The starting design is an antibody Fv modelled against the bacterial glycosidase lys177. It sits mainly on a target loop, with the second heavy-chain CDR making much of the contact and the light chain contributing little.

Target sequence: MSITEQQLQSIMPNARRQAGVFVSALNTAMKHYQIVGPKRAAAFLAQIGHESGQLRYVREIWGPTAVQRGYEGRADLGNTVPGDGRKYCGRGLVQITGRANYAKCGEALGLDLISHPELLELPQHAAMSAAWFWKQKGLNDLADRDEFNTITRRVNGGLNGLADRLALWKKAREVLA

Starting design: VH: QVQLQESGPGLVKPSETLSLTCTVSGFSISDQAWHWVRQAPGKGLEWLGVIDDPGYSKFNTPFTSRLTISVDTSKNQFSLKLSSVTAADTAVYYCARQNKNYLDHWGQGTLVTVSS VL: EIVLTQSPDFQSVTPKEKVTITCRASQSVEKYLHWYQQKPDQSPKLLIKHANTLLSGIPSRFSGSGSGTDFTLTINSLEAEDAATYYCQQDLNNKWTFGQGTKLEIK

Predicted starting complex, target first:
């Protein structure tokens, strides 16, 4: 399905001009990964809206925090080269993190994200990587069944920010009905 | 010895833009994140936002339409602009250095009054 | 958003007594809860990081404890100079919040 900039702005009022920046990229990404129909699109937009501050943020702030300092050398992230923790910090609308995930995402999207991790900050790639992540986690089937809390757990590992995600989801369902 | 010092006009008219600069000495602002926090008279601390090098920023949600934070690494400074101010924006404004998950160095603060 | 609720808002205290201030988070912040002291007309000063680690130069009468959602700041033998407002802080999801503050005054 195609969403309009006005629909996106209604779902995410804090996006402001970013709705216009992302609407084409999101439509392309949703079509590519079969995020079609009002149930799938509403759940997807709610999750990325929460994760990206309503499309305003495509990279984590490098503090570095204690957790971010721990990215360095982390084997499950594939961060085995000095500097990898910062180089492969969270990027995109769902915060792809770590050398291994950048490599997988790059392979799926046809991008050299190992050499050029900053490409995930561009709207087309930020949106496409989010839809790729959504597909990888099998979230279309959960969206078809309105299992939004389960989707939330798969996106962030728990129910952090559930109230905000539920509010966005309610609005998205209303707008896209 | 790390020192942070806020500077800028102490009086701003309603509807205008509040503009402040934090000058950092004794430490490079590169490779770390830097914060603005404010405190209205008699009230608690309110986080405004953060900026990193090379200048990516994030803001507390109520301020996203009005707040800009910028960094000038050549001057070892970062700055705040808050547009369309009202009397509710009257506060002491602090800049602060992030270390891990906390703010370990704070400026002395500067009072900004929004008044006709 | 994670809300940090401190208790009490205000306490009148006697020197040499033990004082306990609490901070409750609306969801778990693990150990990432920090305490600041703000004396009148001064900027905040970090006292305790990561729930229980005192910063260098902070008197040993200060201690912190807790994890998850419930945290305490303890001043074991209060000194007159400890009259201040105390704030807890967390940064989960890169959203920095402070508790509303606890003001301590000397009787």

All structures and binding outcomes here are computational estimates, and none has been measured. Residues are numbered sequentially along each chain. Each mutant is compared with the template, the best design so far.

## Heavy-chain D31T

Heavy-chain Asp31 forms a salt bridge with target Arg86. With threonine there, the Fv is a far poorer predicted binder. It cannot be placed reliably on the target, so loss of the charge pair is only a plausible cause.

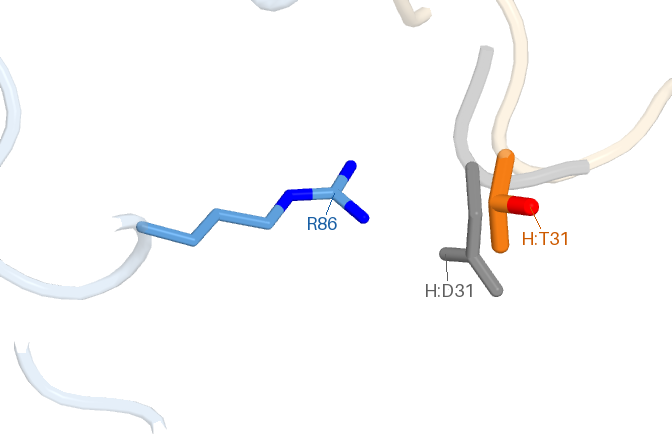
Heavy-chain D31T is overlaid on the template's pose near target Arg86, with the old side chain gray, the new one orange and the target blue. Throughout, dashed lines are the polar contacts of just the one model drawn; the description keeps to bonds found in a majority of the models.

## Heavy-chain K58W/light-chain Y32M

Heavy-chain Lys58 rests against target Tyr57 and Ile61, and light-chain Tyr32 against target Ala66. Replacing both is expected to hurt severely. No dependable pose emerges, and the two effects cannot be separated.

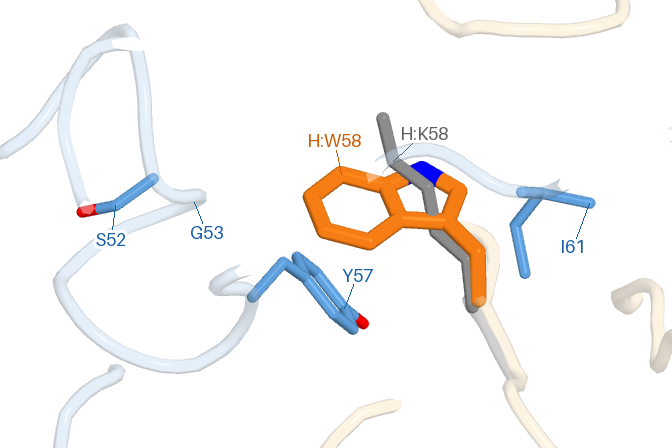
Heavy-chain K58W is overlaid on the template's pose near target Tyr57 and Ile61.

## Heavy-chain Y56S

Heavy-chain Tyr56 lies against target Tyr57, Arg59 and Ile61 and hydrogen-bonds to the target backbone at Val58 and Arg59. The serine mutant is a much poorer predicted binder. Its placement is uncertain, but serine is probably too short to supply either the packing or the hydrogen bonds.

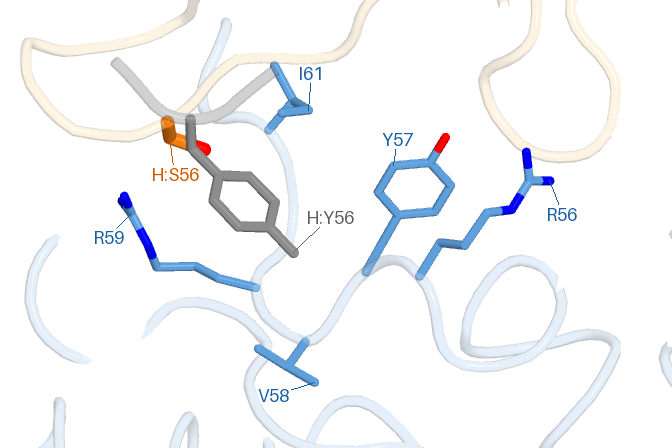
Heavy-chain Y56S appears with target Tyr57, Val58, Arg59 and Ile61.

## Heavy-chain K100D

Heavy-chain Lys100 shares a backbone hydrogen bond with target Pro64 and lies against target Arg69, also positively charged. Aspartate is expected to help, and this mutant becomes the template. Asp100 contacts target Ala66 and bonds to its backbone, a bond that heavy-chain Asn101 gives up. Relief of charge repulsion is the likely benefit.

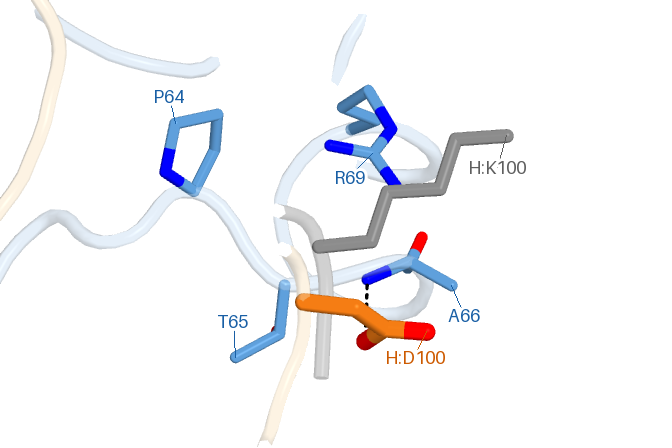
Heavy-chain K100D appears with target Pro64, Thr65, Ala66 and Arg69.

## Heavy-chain D53A/S57M

The backbone of heavy-chain Asp53 hydrogen-bonds to target Arg86, while heavy-chain Ser57 grazes target Tyr57 and Ile61. The double mutant is a far poorer predicted binder. Ala53 holds no steady contact, Met57 remains peripheral, and heavy-chain Asp52 loses its packing against target Ile61. These losses may contribute, though neither mutation can be singled out.

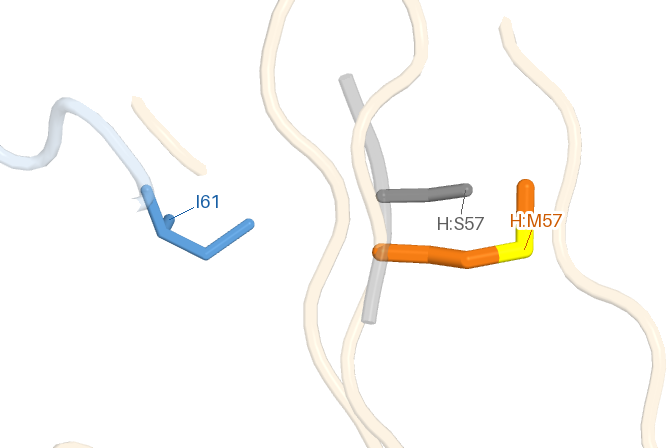
Heavy-chain S57M is shown beside target Ile61.

## Heavy-chain Q98R/light-chain N93S

Heavy-chain Gln98 brushes target Gly63 and Thr65, and light-chain Asn93 just reaches target His50 and Gly161. Together the mutations are expected to hurt. Arg98 settles against target Gly63 and Ser93 has no lasting contact, changes that do not explain the result.

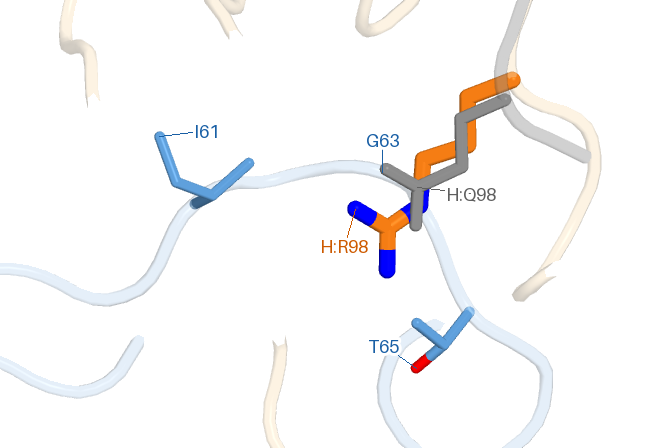
Heavy-chain Q98R appears with target Ile61, Gly63 and Thr65.

## Heavy-chain Y56I

In the current template, heavy-chain Tyr56 contacts target Tyr57 and Arg59 and bonds to the backbone of target Val58. Isoleucine makes a much poorer predicted binder, without a trustworthy pose. Hydrophobic bulk alone apparently cannot replace a flat ring tipped with a hydroxyl.

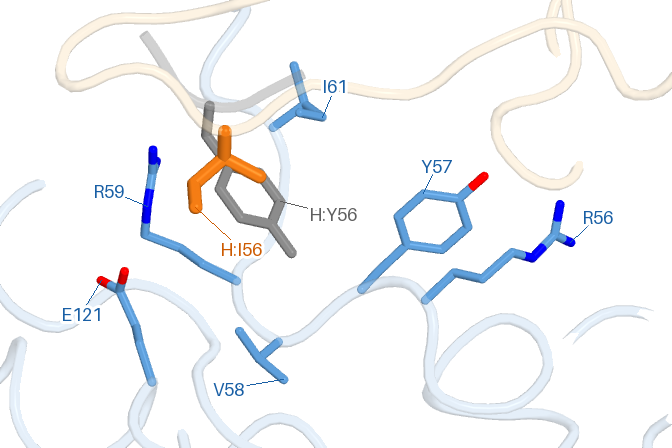
Heavy-chain Y56I appears with target Tyr57, Val58, Arg59 and Ile61.

## Heavy-chain S57R/F59S

Heavy-chain Ser57 skims target Tyr57 and Ile61, and the backbone of heavy-chain Phe59 hydrogen-bonds to that tyrosine. This pair of mutations is expected to hurt greatly. The binding mode is unresolved; added positive charge near an arginine-rich site and loss of the phenyl ring are both possible causes.

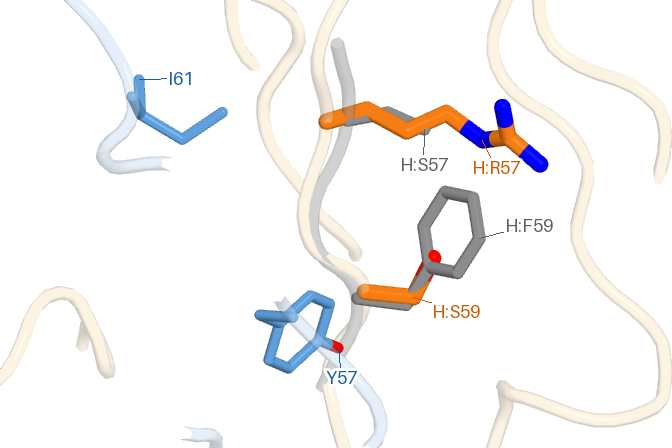
Heavy-chain S57R/F59S is overlaid on the template's pose near target Tyr57 and Ile61.

## Heavy-chain P54D

Heavy-chain Pro54 makes only glancing contact with target Arg59 and Arg86. The aspartate mutant is a better predicted binder and becomes the template, retaining K100D. Asp54 forms salt bridges with both arginines. These probably outweigh two losses: the packing of heavy-chain Asp52 against target Ile61, and the backbone bond from heavy-chain Asp53 to target Arg86.

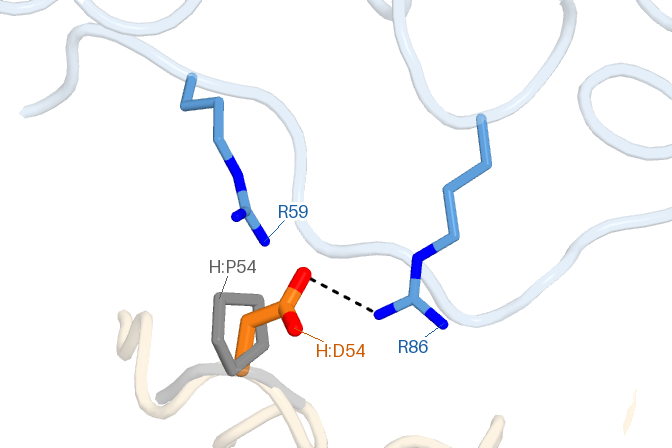
Heavy-chain P54D is shown with target Arg59 and Arg86.

## Heavy-chain Y56E

Heavy-chain Tyr56 now leans on target Arg59 and Ile61, still bonding to the backbone of target Val58. Glutamate is expected to hurt badly. It keeps the packing and pairs with Arg59, but lacks the backbone bond and approaches the negative charge of target Glu121. Heavy-chain Asp54 also loses its bridge to Arg59, suggesting that the new acid merely displaces an existing partner.

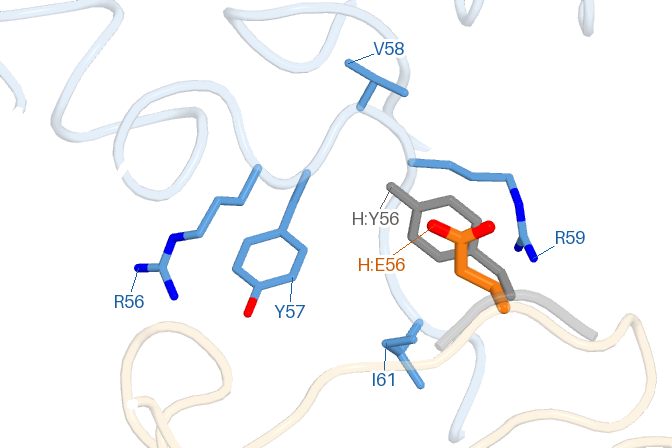
Heavy-chain Y56E appears with target Val58, Arg59 and Ile61.

## Heavy-chain D52V

Heavy-chain Asp52 forms a salt bridge with target Arg59, and it both touches target Trp62 and bonds to its backbone. Valine gives a far poorer predicted binder. No reliable pose is found, plausibly because a hydrocarbon side chain can make neither polar interaction.

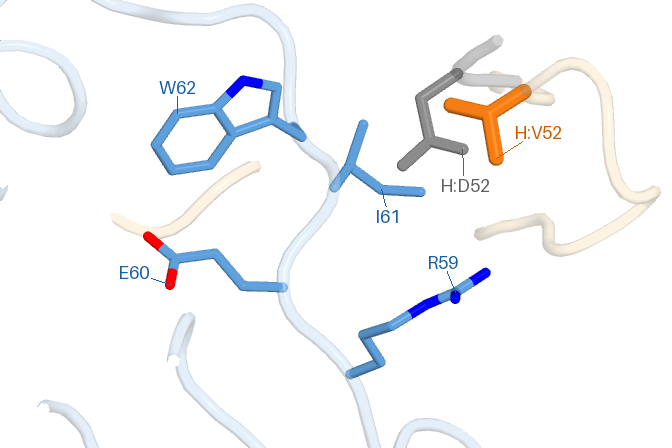
Heavy-chain D52V appears with target Arg59, Glu60, Ile61 and Trp62.

## Heavy-chain A33V/light-chain Q27V

Heavy-chain Ala33 sits against target Gly63, their backbones hydrogen-bonded, while light-chain Gln27 grazes target Gly161 and Ala163. The two valines are expected to hurt severely. Val33 contacts target Ile61 instead of Gly63, and Val27 has no stable partner. Heavy-chain Asp31 and Asp54 lose their bridges to target Arg86, and heavy-chain Asp52 its bond to target Trp62, although new packing appears along target Thr65 to Val67. A branched residue at heavy-chain position 33 may shift the fit, but that mutation is not tested alone.

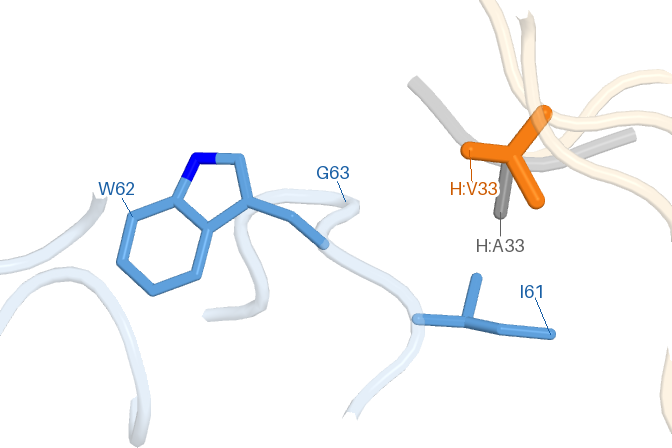
Heavy-chain A33V appears with target Ile61, Trp62 and Gly63.

## Heavy-chain Q32R/D53G

Heavy-chain Gln32 lightly touches target Trp62, Gly63 and Pro64, and heavy-chain Asp53 now forms a salt bridge with target Arg86. Changing both yields a better predicted binder, which becomes the template. Arg32 and Gly53 make only marginal contact. The backbone of heavy-chain Ser30 gains a bond to target Arg86, while heavy-chain Asp31 loses its bridge there and heavy-chain Tyr56 its packing against target Ile61. The contacts do not account for the gain, and neither mutation can take sole credit.

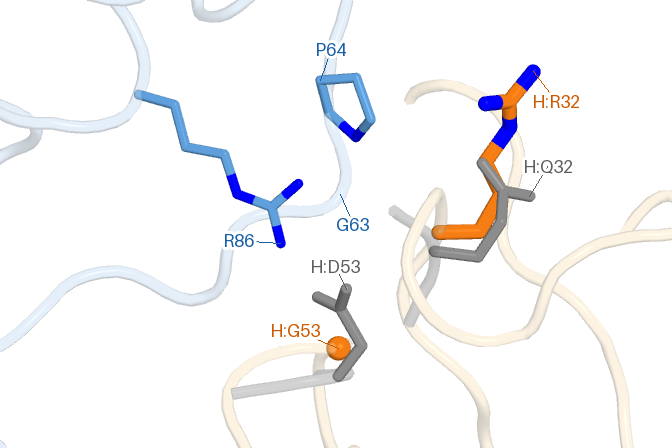
Heavy-chain Q32R/D53G appears with target Gly63, Pro64 and Arg86.

## Heavy-chain S30Y/D52K

Heavy-chain Ser30 bonds through its backbone to target Arg86, and heavy-chain Asp52 engages target Arg59 and Trp62. This mutant is a much poorer predicted binder, with no convincing placement. Repulsion between lysine and Arg59 is a reasonable suspect, though the tyrosine may contribute.

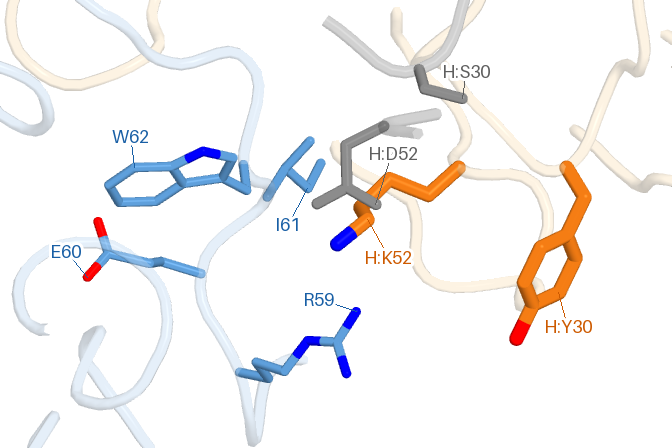
Heavy-chain S30Y/D52K appears with target Arg59, Glu60, Ile61 and Trp62.

## Heavy-chain D54L

Heavy-chain Asp54 bridges target Arg59 and Arg86. Substituting leucine is expected to hurt. Like the original proline, it scarcely engages either arginine, although heavy-chain Tyr56 regains contact with target Ile61. Charge therefore seems to be what matters at this position.

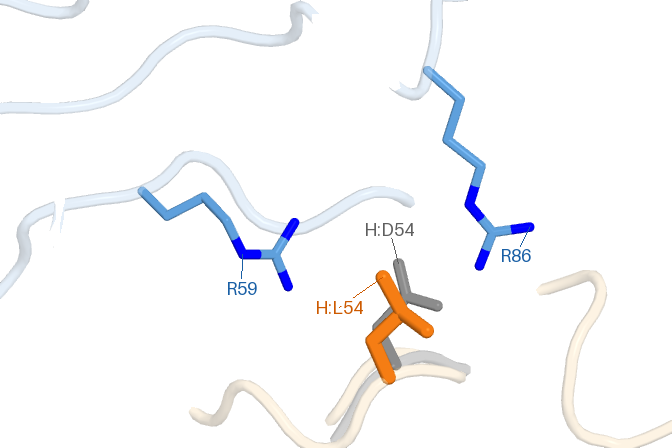
Heavy-chain D54L is shown with target Arg59 and Arg86.

## Heavy-chain D54L/F59Y

Here the arginine-bridging heavy-chain Asp54 changes along with heavy-chain Phe59, whose backbone bonds to target Tyr57. The result is a poorer predicted binder than the template. Tyr59 preserves that bond, and heavy-chain Tyr56 gains packing against target Ile61 and a bond to the backbone of target Arg59. These apparently fail to offset the missing salt bridges.

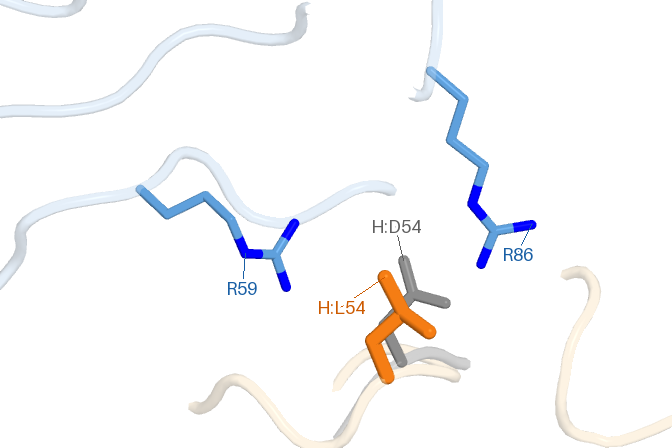
Heavy-chain D54L in the double mutant appears with target Arg59 and Arg86.

## What the target favors

The best design overall carries heavy-chain Q32R/D53G/P54D/K100D. It is a far better predicted binder than the start, with a confidently modelled interface.

Final design: VH: QVQLQESGPGLVKPSETLSLTCTVSGFSISDRAWHWVRQAPGKGLEWLGVIDGDGYSKFNTPFTSRLTISVDTSKNQFSLKLSSVTAADTAVYYCARQNDNYLDHWGQGTLVTVSS VL: EIVLTQSPDFQSVTPKEKVTITCRASQSVEKYLHWYQQKPDQSPKLLIKHANTLLSGIPSRFSGSGSGTDFTLTINSLEAEDAATYYCQQDLNNKWTFGQGTKLEIK

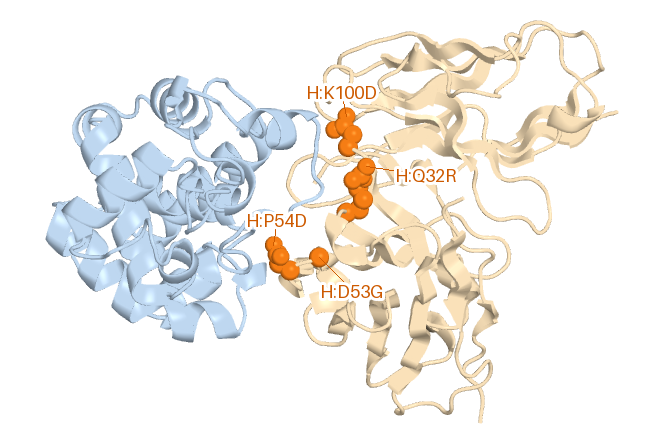
The final complex shows the target in pale blue and the Fv in pale orange, with side chains that differ from the start as orange spheres.

The predictions favor acidic side chains placed to meet the target's arginines: heavy-chain Asp52 at target Arg59, and heavy-chain Asp54 at both Arg59 and Arg86. At heavy-chain position 100 they prefer aspartate, bonded to the backbone of target Ala66, over lysine beside target Arg69. Placement seems to count for more than net charge, since Q32R/D53G makes the Fv more positive yet is expected to help.

Along the target loop, they favor tyrosine at heavy-chain position 56, where it combines packing with a bond to the target backbone. Heavy-chain Val50 and Lys58 cover target Ile61, and the backbones of heavy-chain Ala33 and Phe59 bond to target Gly63 and Tyr57, respectively.

The predictions argue against nonpolar residues at heavy-chain positions 52 and 54, threonine at 31, and small, aliphatic or acidic replacements at 56. Larger side chains at heavy-chain positions 33, 57 and 58 also look unfavorable, although that evidence comes only from double mutants.